A binder for this site has to satisfy two kinds of surface at once. The target is an ABM domain-containing protein from Lewinellaceae, and the nanobody set against it must cover a greasy helical face while also meeting the charged and polar groups around it. The structures and the rankings below are all computed; they estimate the quality of an interface, and no experiment stands behind them.

Target sequence: MLTVFSEHYLTPDGRLYFPTWTAELHRSLAKFDGFSKLEAVEDLERPERQLLWITFHDMESMLRWSSSCDHRRVMGLMEWKQLRKPYTQLLVPTVHSSRAPAQ

Starting nanobody sequence: QVQLVESGGGSVQAGGSLRLSCAASGSLSDMFLVAWFRQAPGKGREGVAVITDNGRSYDAVKGRFTISQDNAKNTLYLQMNSLKPEDTAMYYCAALDLGGVSGGRIKYDGKAYWGQGTQVTVSS

Folding the sequences together gives this model.
């Protein structure tokens, strides 16, 4: 199981669009083999942060998504709505297993 | 466009060591991640070791394999120690470029680069 954490830095228009965009992102990911779950999460101390938590079955699946046409299309919807490049971090579980639970 | 070429594969007895190399035609230091994958017959391709752009590394074989990167030579390495027959696989170098900023515009033109692979065979 591999989780991608991302923080997005959006224009005011981008902040209004973010819920619609995450729905489109999820729709594209839902048909992608190797996708597990997407969560838009809230930092309770800093709720202005715009955070995503995306889980893939493995690193190969994450690489296939990140280089796919669907990824380019969905990310392109945000192209003019960002103040800077999103921060991205890869997280792996400290317990090794052969398959992450589907969510 | 980046080309990746693996070398250093071969046959070795169980308990032995091998060092794989991956020569890149472009800058590996600009990649979001660089990694080694392997694929045994009848199995999916699995990640073995990775270095991310924040300097973190991960090793799926419990300290037997060590990934390292020489940015001056644009070369990624995999040191494999205490080899076991189950390590027999085709080993691939991979890199992921997530895109960047061009002309004040943020682009998400992610590209994955894969080498052709190098065979590692561990006999008992």
């Amino acid at each position: 199981m591999l989780t991608v954490f991302s923080e997005h830095y959006l224009t005011p228009d981008g902040r209004l669009y973010f819920p619609t965009w995450t729905a489109e992102l999820h729709r594209s990911l839902a048909k992608f083999d190797g996708f597990s779950k997407l969560e838009a999460v809230e930092d309770l101390e800093r709720p202005e942060r715009q955070l995503l938590w995306i889980t893939f079955h493995d690193m190969e699946s994450m690489l296939r998504w990140s280089s796919s046409c669907d990824h380019r299309r969905v990310m392109g919807l945000m192209e003019w709505k960002q103040l800077r490049k999103p921060y991205t971090q890869l997280l792996v579980p400290t317990v090794h297993s052969s398959r992450a639970p589907a969510q | 466009q980046v080309q990746l070429v693996e070398s250093g594969g071969g046959s070795v007895q169980a308990g032995g060591s091998l060092r794989l190399s991956c020569a890149a035609s472009g800058s590996l230091s600009d990649m979001f991640l660089v990694a080694w994958f392997r694929q045994a017959p009848g199995k999916g391709r699995e990640g073995v070791a990775v270095i991310t752009d924040n300097g973190r590394s991960y090793d799926a074989v419990k300290g037997r394999f060590t990934i390292s990167q020489d940015n001056a030579k644009n070369t990624l390495y995999l040191q494999m120690n205490s080899l076991k027959p189950e390590d027999t696989a085709m080993y691939y170098c991979a890199a992921l470029d997530l895109g960047g900023v061009s002309g004040g515009r943020i682009k998400y033109d992610g590209k994955a680069y894969w080498g052709q692979g190098t065979q590692v065979t561990v006999s008992s």

Residues are numbered sequentially along each chain, not by an antibody scheme. On the target, Met59, Met62 and Leu63 offer a hydrophobic helical surface, interrupted by Glu60 and Arg64 and bordered by Ser66, Ser67 and His71. Beside it lie strand residues such as Val4, Thr88 and Leu90, and a polar loop containing Glu79, Gln82, Arg84 and Lys85. In the starting nanobody, Phe37, Leu33 and Leu96 cover the helix, while Arg105 pairs with Glu79 and Ile106 lies along the loop. Burying the nonpolar patch without stranding the charges is the chemical problem. The starting design is the first parent, and each variant is compared with the parent current at that point.

The first variant carries G99L, in CDR3. It is predicted to bind far worse than the parent, which is retained. In the parent, the backbone of Gly99 hydrogen-bonds to target Lys85. The model finds no reliable placement for the leucine variant, so its contacts cannot be read. A plausible reason is that a bulky side chain does not fit where glycine has none.

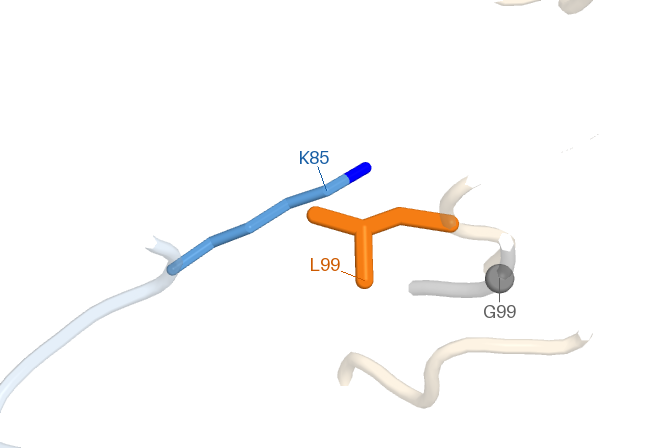
Close-up of G99L laid onto the parent's pose, with the old side chain gray, the new one orange and target residue Lys85 blue. In every panel, a dashed line is a polar contact in that particular model; the text follows the consensus of the predictions, so the two can differ.

In L96K, a CDR3 leucine becomes lysine. The change is expected to hurt severely, and the parent stays in place. Leu96 rests on target Met62, Leu63 and Ser66, a largely nonpolar setting. With lysine the predicted complex is again too uncertain to interpret. The likely difficulty is the cost of placing a positive charge against methionine and leucine.

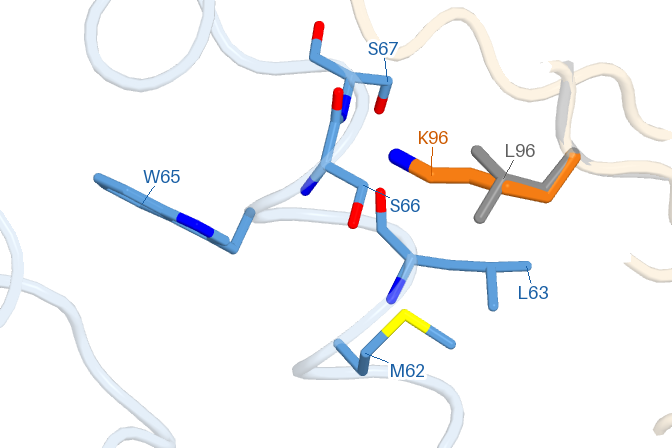
Close-up of L96K laid onto the parent's pose, with target residues Met62, Leu63, Trp65, Ser66 and Ser67.

Y108H, also in CDR3, leaves predicted affinity essentially unchanged, and the parent is kept. Tyr108 lies against target Met75, Gln82 and Pro86 and hydrogen-bonds to Gln82; His108 retains only the Met75 contact. Losing those contacts might be expected to cost something, yet the ranking hardly registers it. The contacts alone do not explain why.

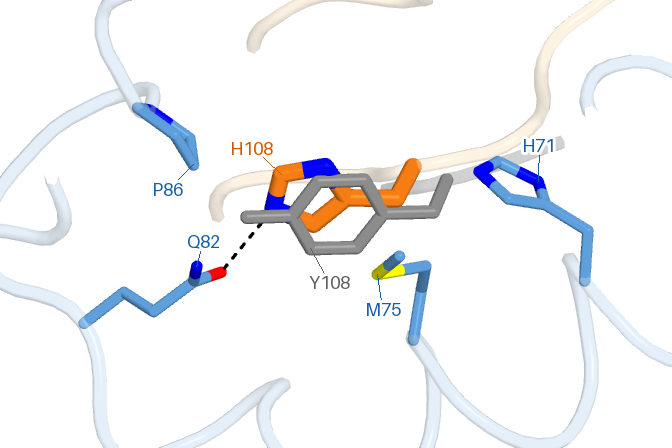
Close-up of Y108H with target residues His71, Met75, Gln82 and Pro86.

The next variant, D109Y, replaces a CDR3 aspartate with tyrosine. It is superior by the score, a plain gain, and becomes the new parent. Asp109 makes only marginal contact with target Arg72, despite their opposite charges, whereas Tyr109 lies firmly against that arginine. The larger aromatic side chain probably helps by offering more surface than the short acid does.

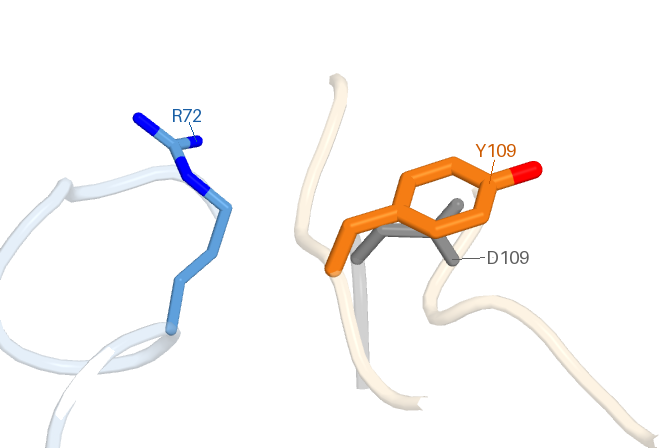
Close-up of D109Y with target residue Arg72.

K107Y is then made in the parent carrying Tyr109. This CDR3 variant is predicted to bind about as well as its parent and is not carried forward. Lys107 only grazes target Glu79, and Tyr107 has no lasting contact with the target. Elsewhere, binder Arg56 gains a contact with target Gln89 while Tyr108 loses Pro86. With so little contact at position 107 on either side of the change, a neutral result is reasonable.

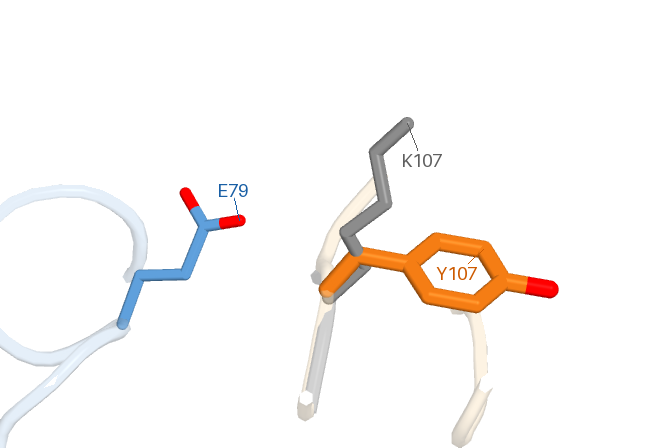
Close-up of K107Y with target residue Glu79.

With G110L, a CDR3 glycine becomes leucine. The change is predicted to stabilize the complex, again by a plain margin, and the variant becomes the parent. The binder also shifts on the target. The backbone of residue 110 exchanges its hydrogen bond to Arg72 for bonds to Ser66 and His71. Leu33 now reaches Met59, and Arg45 forms a salt bridge with Glu60. In return, Phe32 gives up Thr88, Thr52 gives up Leu90, and Leu96 gives up Ser66. The gain may therefore owe as much to the new placement, with its added charge pairing, as to leucine itself.

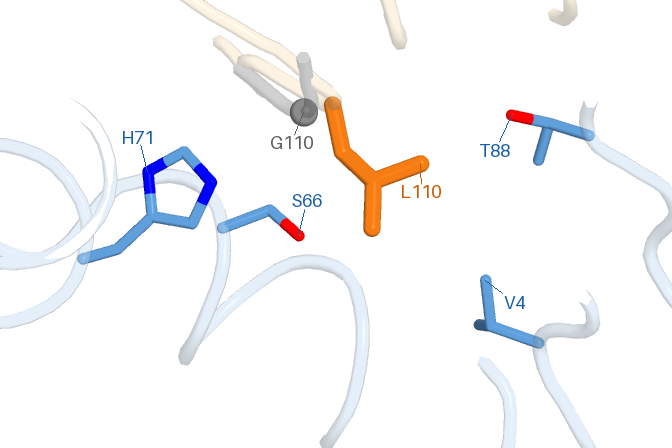
Close-up of G110L with the old binder laid onto the new pose and target residues Val4, Ser66, His71 and Thr88.

G99V returns to the CDR3 glycine, now in the shifted pose. Predicted affinity decreases sharply, and the parent remains. Gly99 here comes only slightly within reach of target Lys85, so little direct contact is at stake. Even so, the valine variant yields no dependable pose. As with leucine at this position, the added bulk is the likeliest problem, although the contacts do not show what it disturbs.

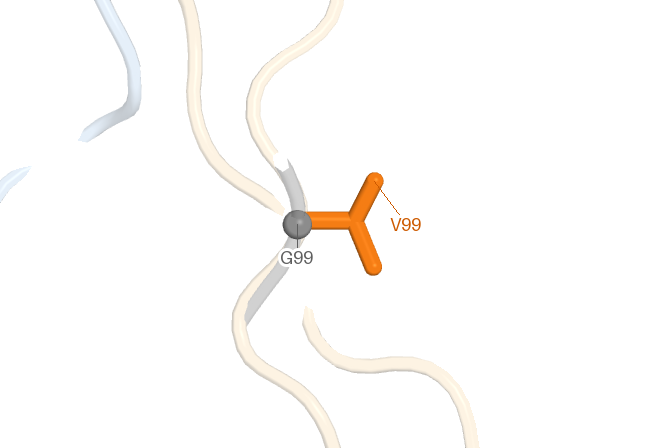
Close-up of G99V laid onto the parent's pose, with no target residue close enough to be drawn.

N54S exchanges one small polar residue for another in CDR2. It is neither superior nor inferior by the score to any meaningful degree, and the parent is unchanged. Neither Asn54 nor Ser54 makes a stable contact with the target. A modest change in a side chain that stands away from the interface would be expected to matter little.

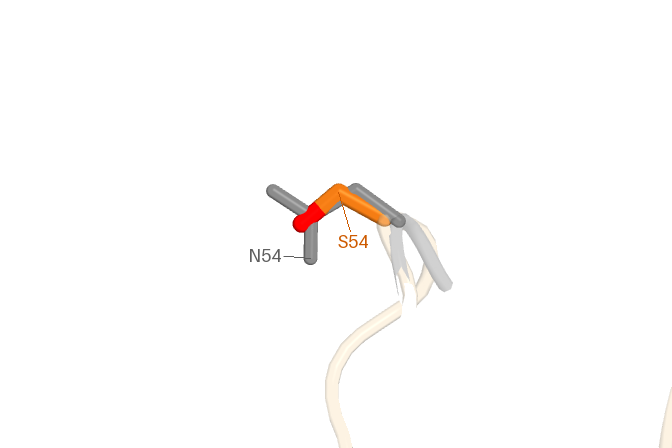
Close-up of N54S, with no target residue close enough to be drawn.

K107Y is now tried again, in the parent that carries both Tyr109 and Leu110. In this setting it is predicted to bind worse, by a plain margin, and is set aside. Lys107 has no lasting target contact, and Tyr107 merely brushes Gln82. Tyr109 gains a hydrogen bond to target Ser6, but Phe37 loses Met59 and Trp114 loses Glu60. The weaker cover over the helix may outweigh the new bond.

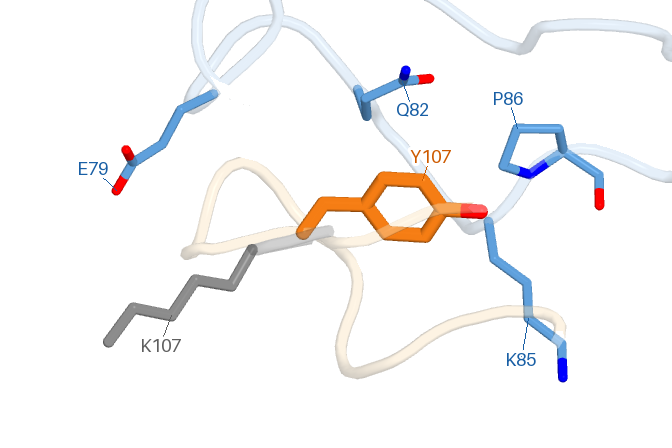
Close-up of K107Y with target residues Glu79, Gln82, Lys85 and Pro86.

A112F places a large aromatic residue where CDR3 has an alanine. The change is expected to hurt badly, so the parent stands. Ala112 nestles against target Leu63, Ser66 and Ser67, and its backbone hydrogen-bonds to the backbone of Ser66. No trustworthy pose emerges for phenylalanine. The ring is probably too large for a place where alanine already sits close to the helix.

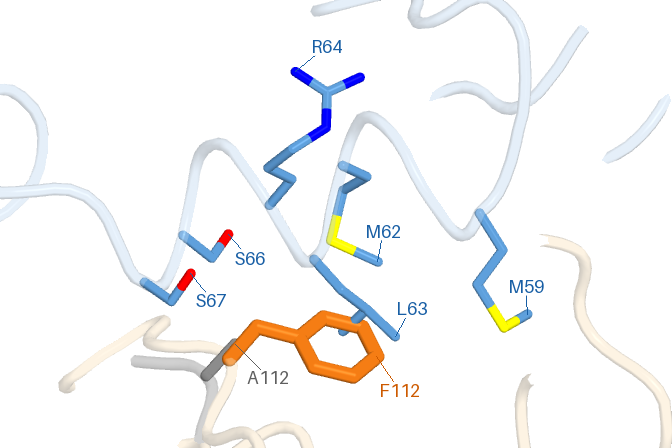
Close-up of A112F laid onto the parent's pose, with target residues Met59, Met62, Leu63, Arg64, Ser66 and Ser67.

Y108N revisits a CDR3 position whose surroundings have altered since the histidine variant. Its predicted affinity increases plainly, and it becomes the new parent. In the shifted pose Tyr108 no longer has a stable target contact, and Asn108 has none either. The contacts therefore leave the gain unexplained. One possibility is that a smaller, more polar side chain is better suited to a position that does not bury itself against the target.

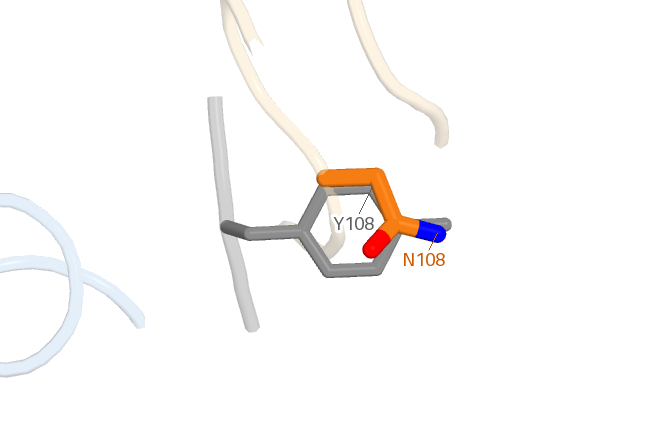
Close-up of Y108N, with no target residue close enough to be drawn.

A112Y tests a second aromatic residue at the alanine position, this time with a hydroxyl group. It is predicted to bind far worse, and the parent is retained. Tyr112 still touches Ser66 and Ser67 and hydrogen-bonds to Ser66, but contact with Leu63 disappears and the binder moves. Leu33 loses Met59, and Phe37 loses both Met59 and Glu60, while Phe32 gains Thr88 and Val50 gains Leu63. As with phenylalanine, size is the likely fault, and the hydroxyl does not rescue it.

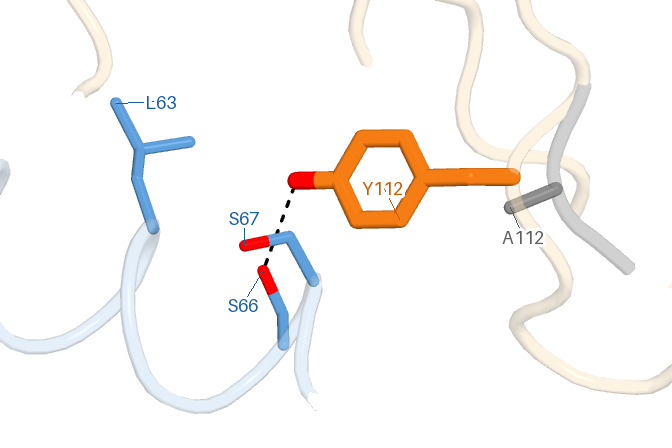
Close-up of A112Y with the old binder laid onto the new pose and target residues Leu63, Ser66 and Ser67.

Y109W enlarges the aromatic residue introduced earlier in CDR3. By the score it is level with the parent, which is kept. Tyr109 lies on target Met75 and Pro86, hydrogen-bonds to Thr88, and bonds through its backbone to His71. Trp109 preserves all of these and adds contacts with Ser6 and His8. The extra contacts bring no predicted benefit, perhaps because tyrosine already meets the main needs of this spot.

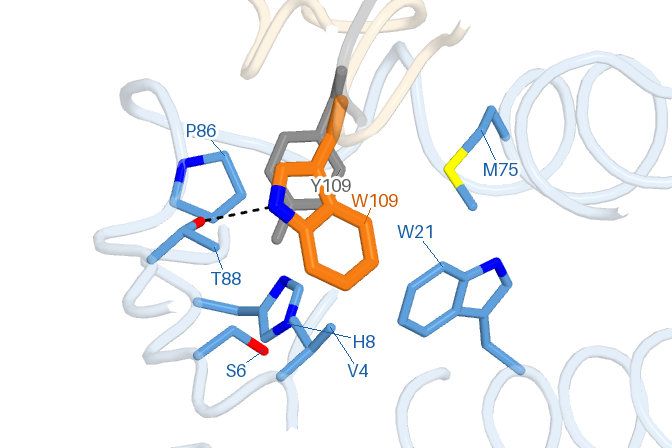
Close-up of Y109W with target residues Val4, Ser6, His8, Trp21, Met75, Pro86 and Thr88.

L110S replaces the CDR3 leucine with a small polar residue. The change is predicted to destabilize the complex strongly, and the parent stays. Leu110 covers target Val4 while its backbone bonds to Ser66 and His71. Ser110 instead uses its side chain to bond to the backbone of Ser66, and the contact with Val4 is gone. The pose shifts, and Arg45 loses both its packing and its salt bridge with Glu60. Serine probably supplies too little nonpolar surface to hold the parent's arrangement.

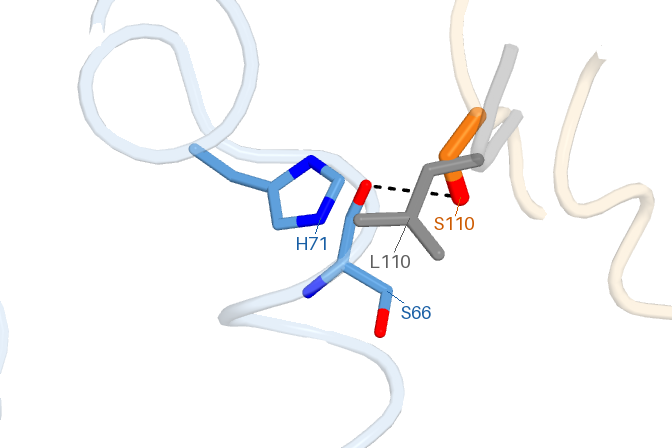
Close-up of L110S with the old binder laid onto the new pose and target residues Ser66 and His71.

In L98F, a CDR3 leucine gives way to phenylalanine. The variant is inferior by the score, and by a wide margin, so the parent is unchanged. Leu98 sits against target Thr88; Phe98 leaves it and comes only marginally near Lys85. The pose moves, costing Tyr109 its backbone bond to His71 and Leu110 its contact with Val4. Although both side chains are hydrophobic, the bulkier ring seems poorly accommodated here.

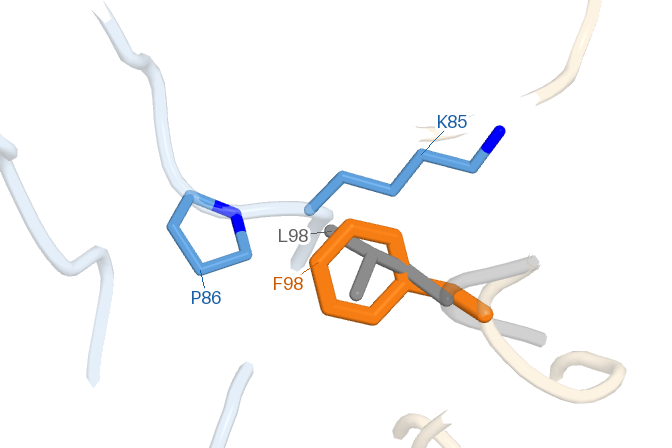
Close-up of L98F with the old binder laid onto the new pose and target residues Lys85 and Pro86.

L33G removes a hydrophobic side chain from CDR1. Predicted affinity drops steeply, and the parent is retained. Leu33 covers target Met59, whereas Gly33 has no stable contact with the target. The salt bridge between Arg45 and Glu60 is lost as well. Glycine has no side chain with which to cover the methionine, which offers a simple reason for the decline.

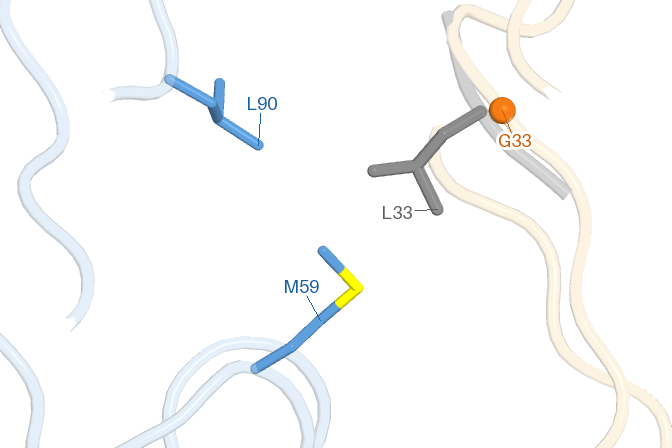
Close-up of L33G with target residues Met59 and Leu90.

The best design overall is thus the parent carrying D109Y, G110L and Y108N, and it is predicted to bind far better than the starting nanobody.

Final nanobody sequence: QVQLVESGGGSVQAGGSLRLSCAASGSLSDMFLVAWFRQAPGKGREGVAVITDNGRSYDAVKGRFTISQDNAKNTLYLQMNSLKPEDTAMYYCAALDLGGVSGGRIKNYLKAYWGQGTQVTVSS

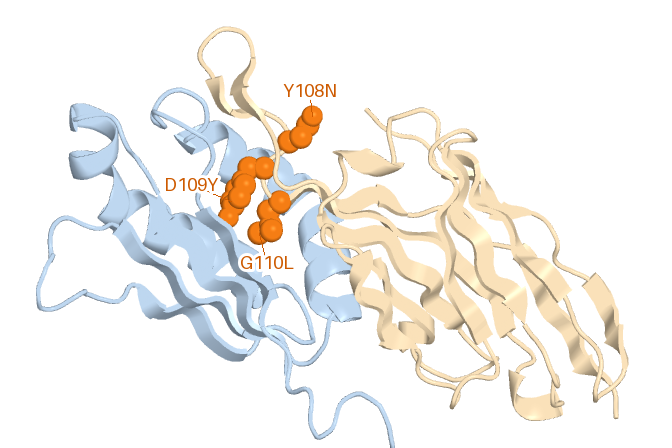
The whole final complex, with the target pale blue, the binder pale orange and the side chains that differ from the start shown as orange spheres.

For this target, the predictions favor a binder that keeps its hydrophobic cover over the helix. Leu33 and Leu96 meet Met59, Met62 and Leu63; removing the side chain at 33 or charging the one at 96 is strongly disfavored. Position 98 favors leucine over phenylalanine beside Thr88. At 110, leucine ranks above both glycine and serine, though each comparison involves a shift in pose, so its own contribution is not isolated.

Position 109 calls for an aromatic side chain: tyrosine outranks aspartate, and tryptophan does no better than tyrosine. Small residues are needed at 99 and 112, where every larger replacement tried fares far worse. Position 108 appears tolerant, with histidine neutral in the earlier pose and asparagine favored in the later one, for reasons the contacts do not reveal. Lysine is the safer choice at 107, since tyrosine is neutral at first and unfavorable later, and position 54 accepts either asparagine or serine.

Around this core, the final model pairs Arg45 with Glu60 and Arg105 with Glu79. Neither arginine is varied directly, so their importance remains an inference, but the Arg45 pair is absent from several of the poorly ranked variants. The predictions therefore favor preserving both charge pairs and avoiding added bulk where the binder's backbone runs close to the target.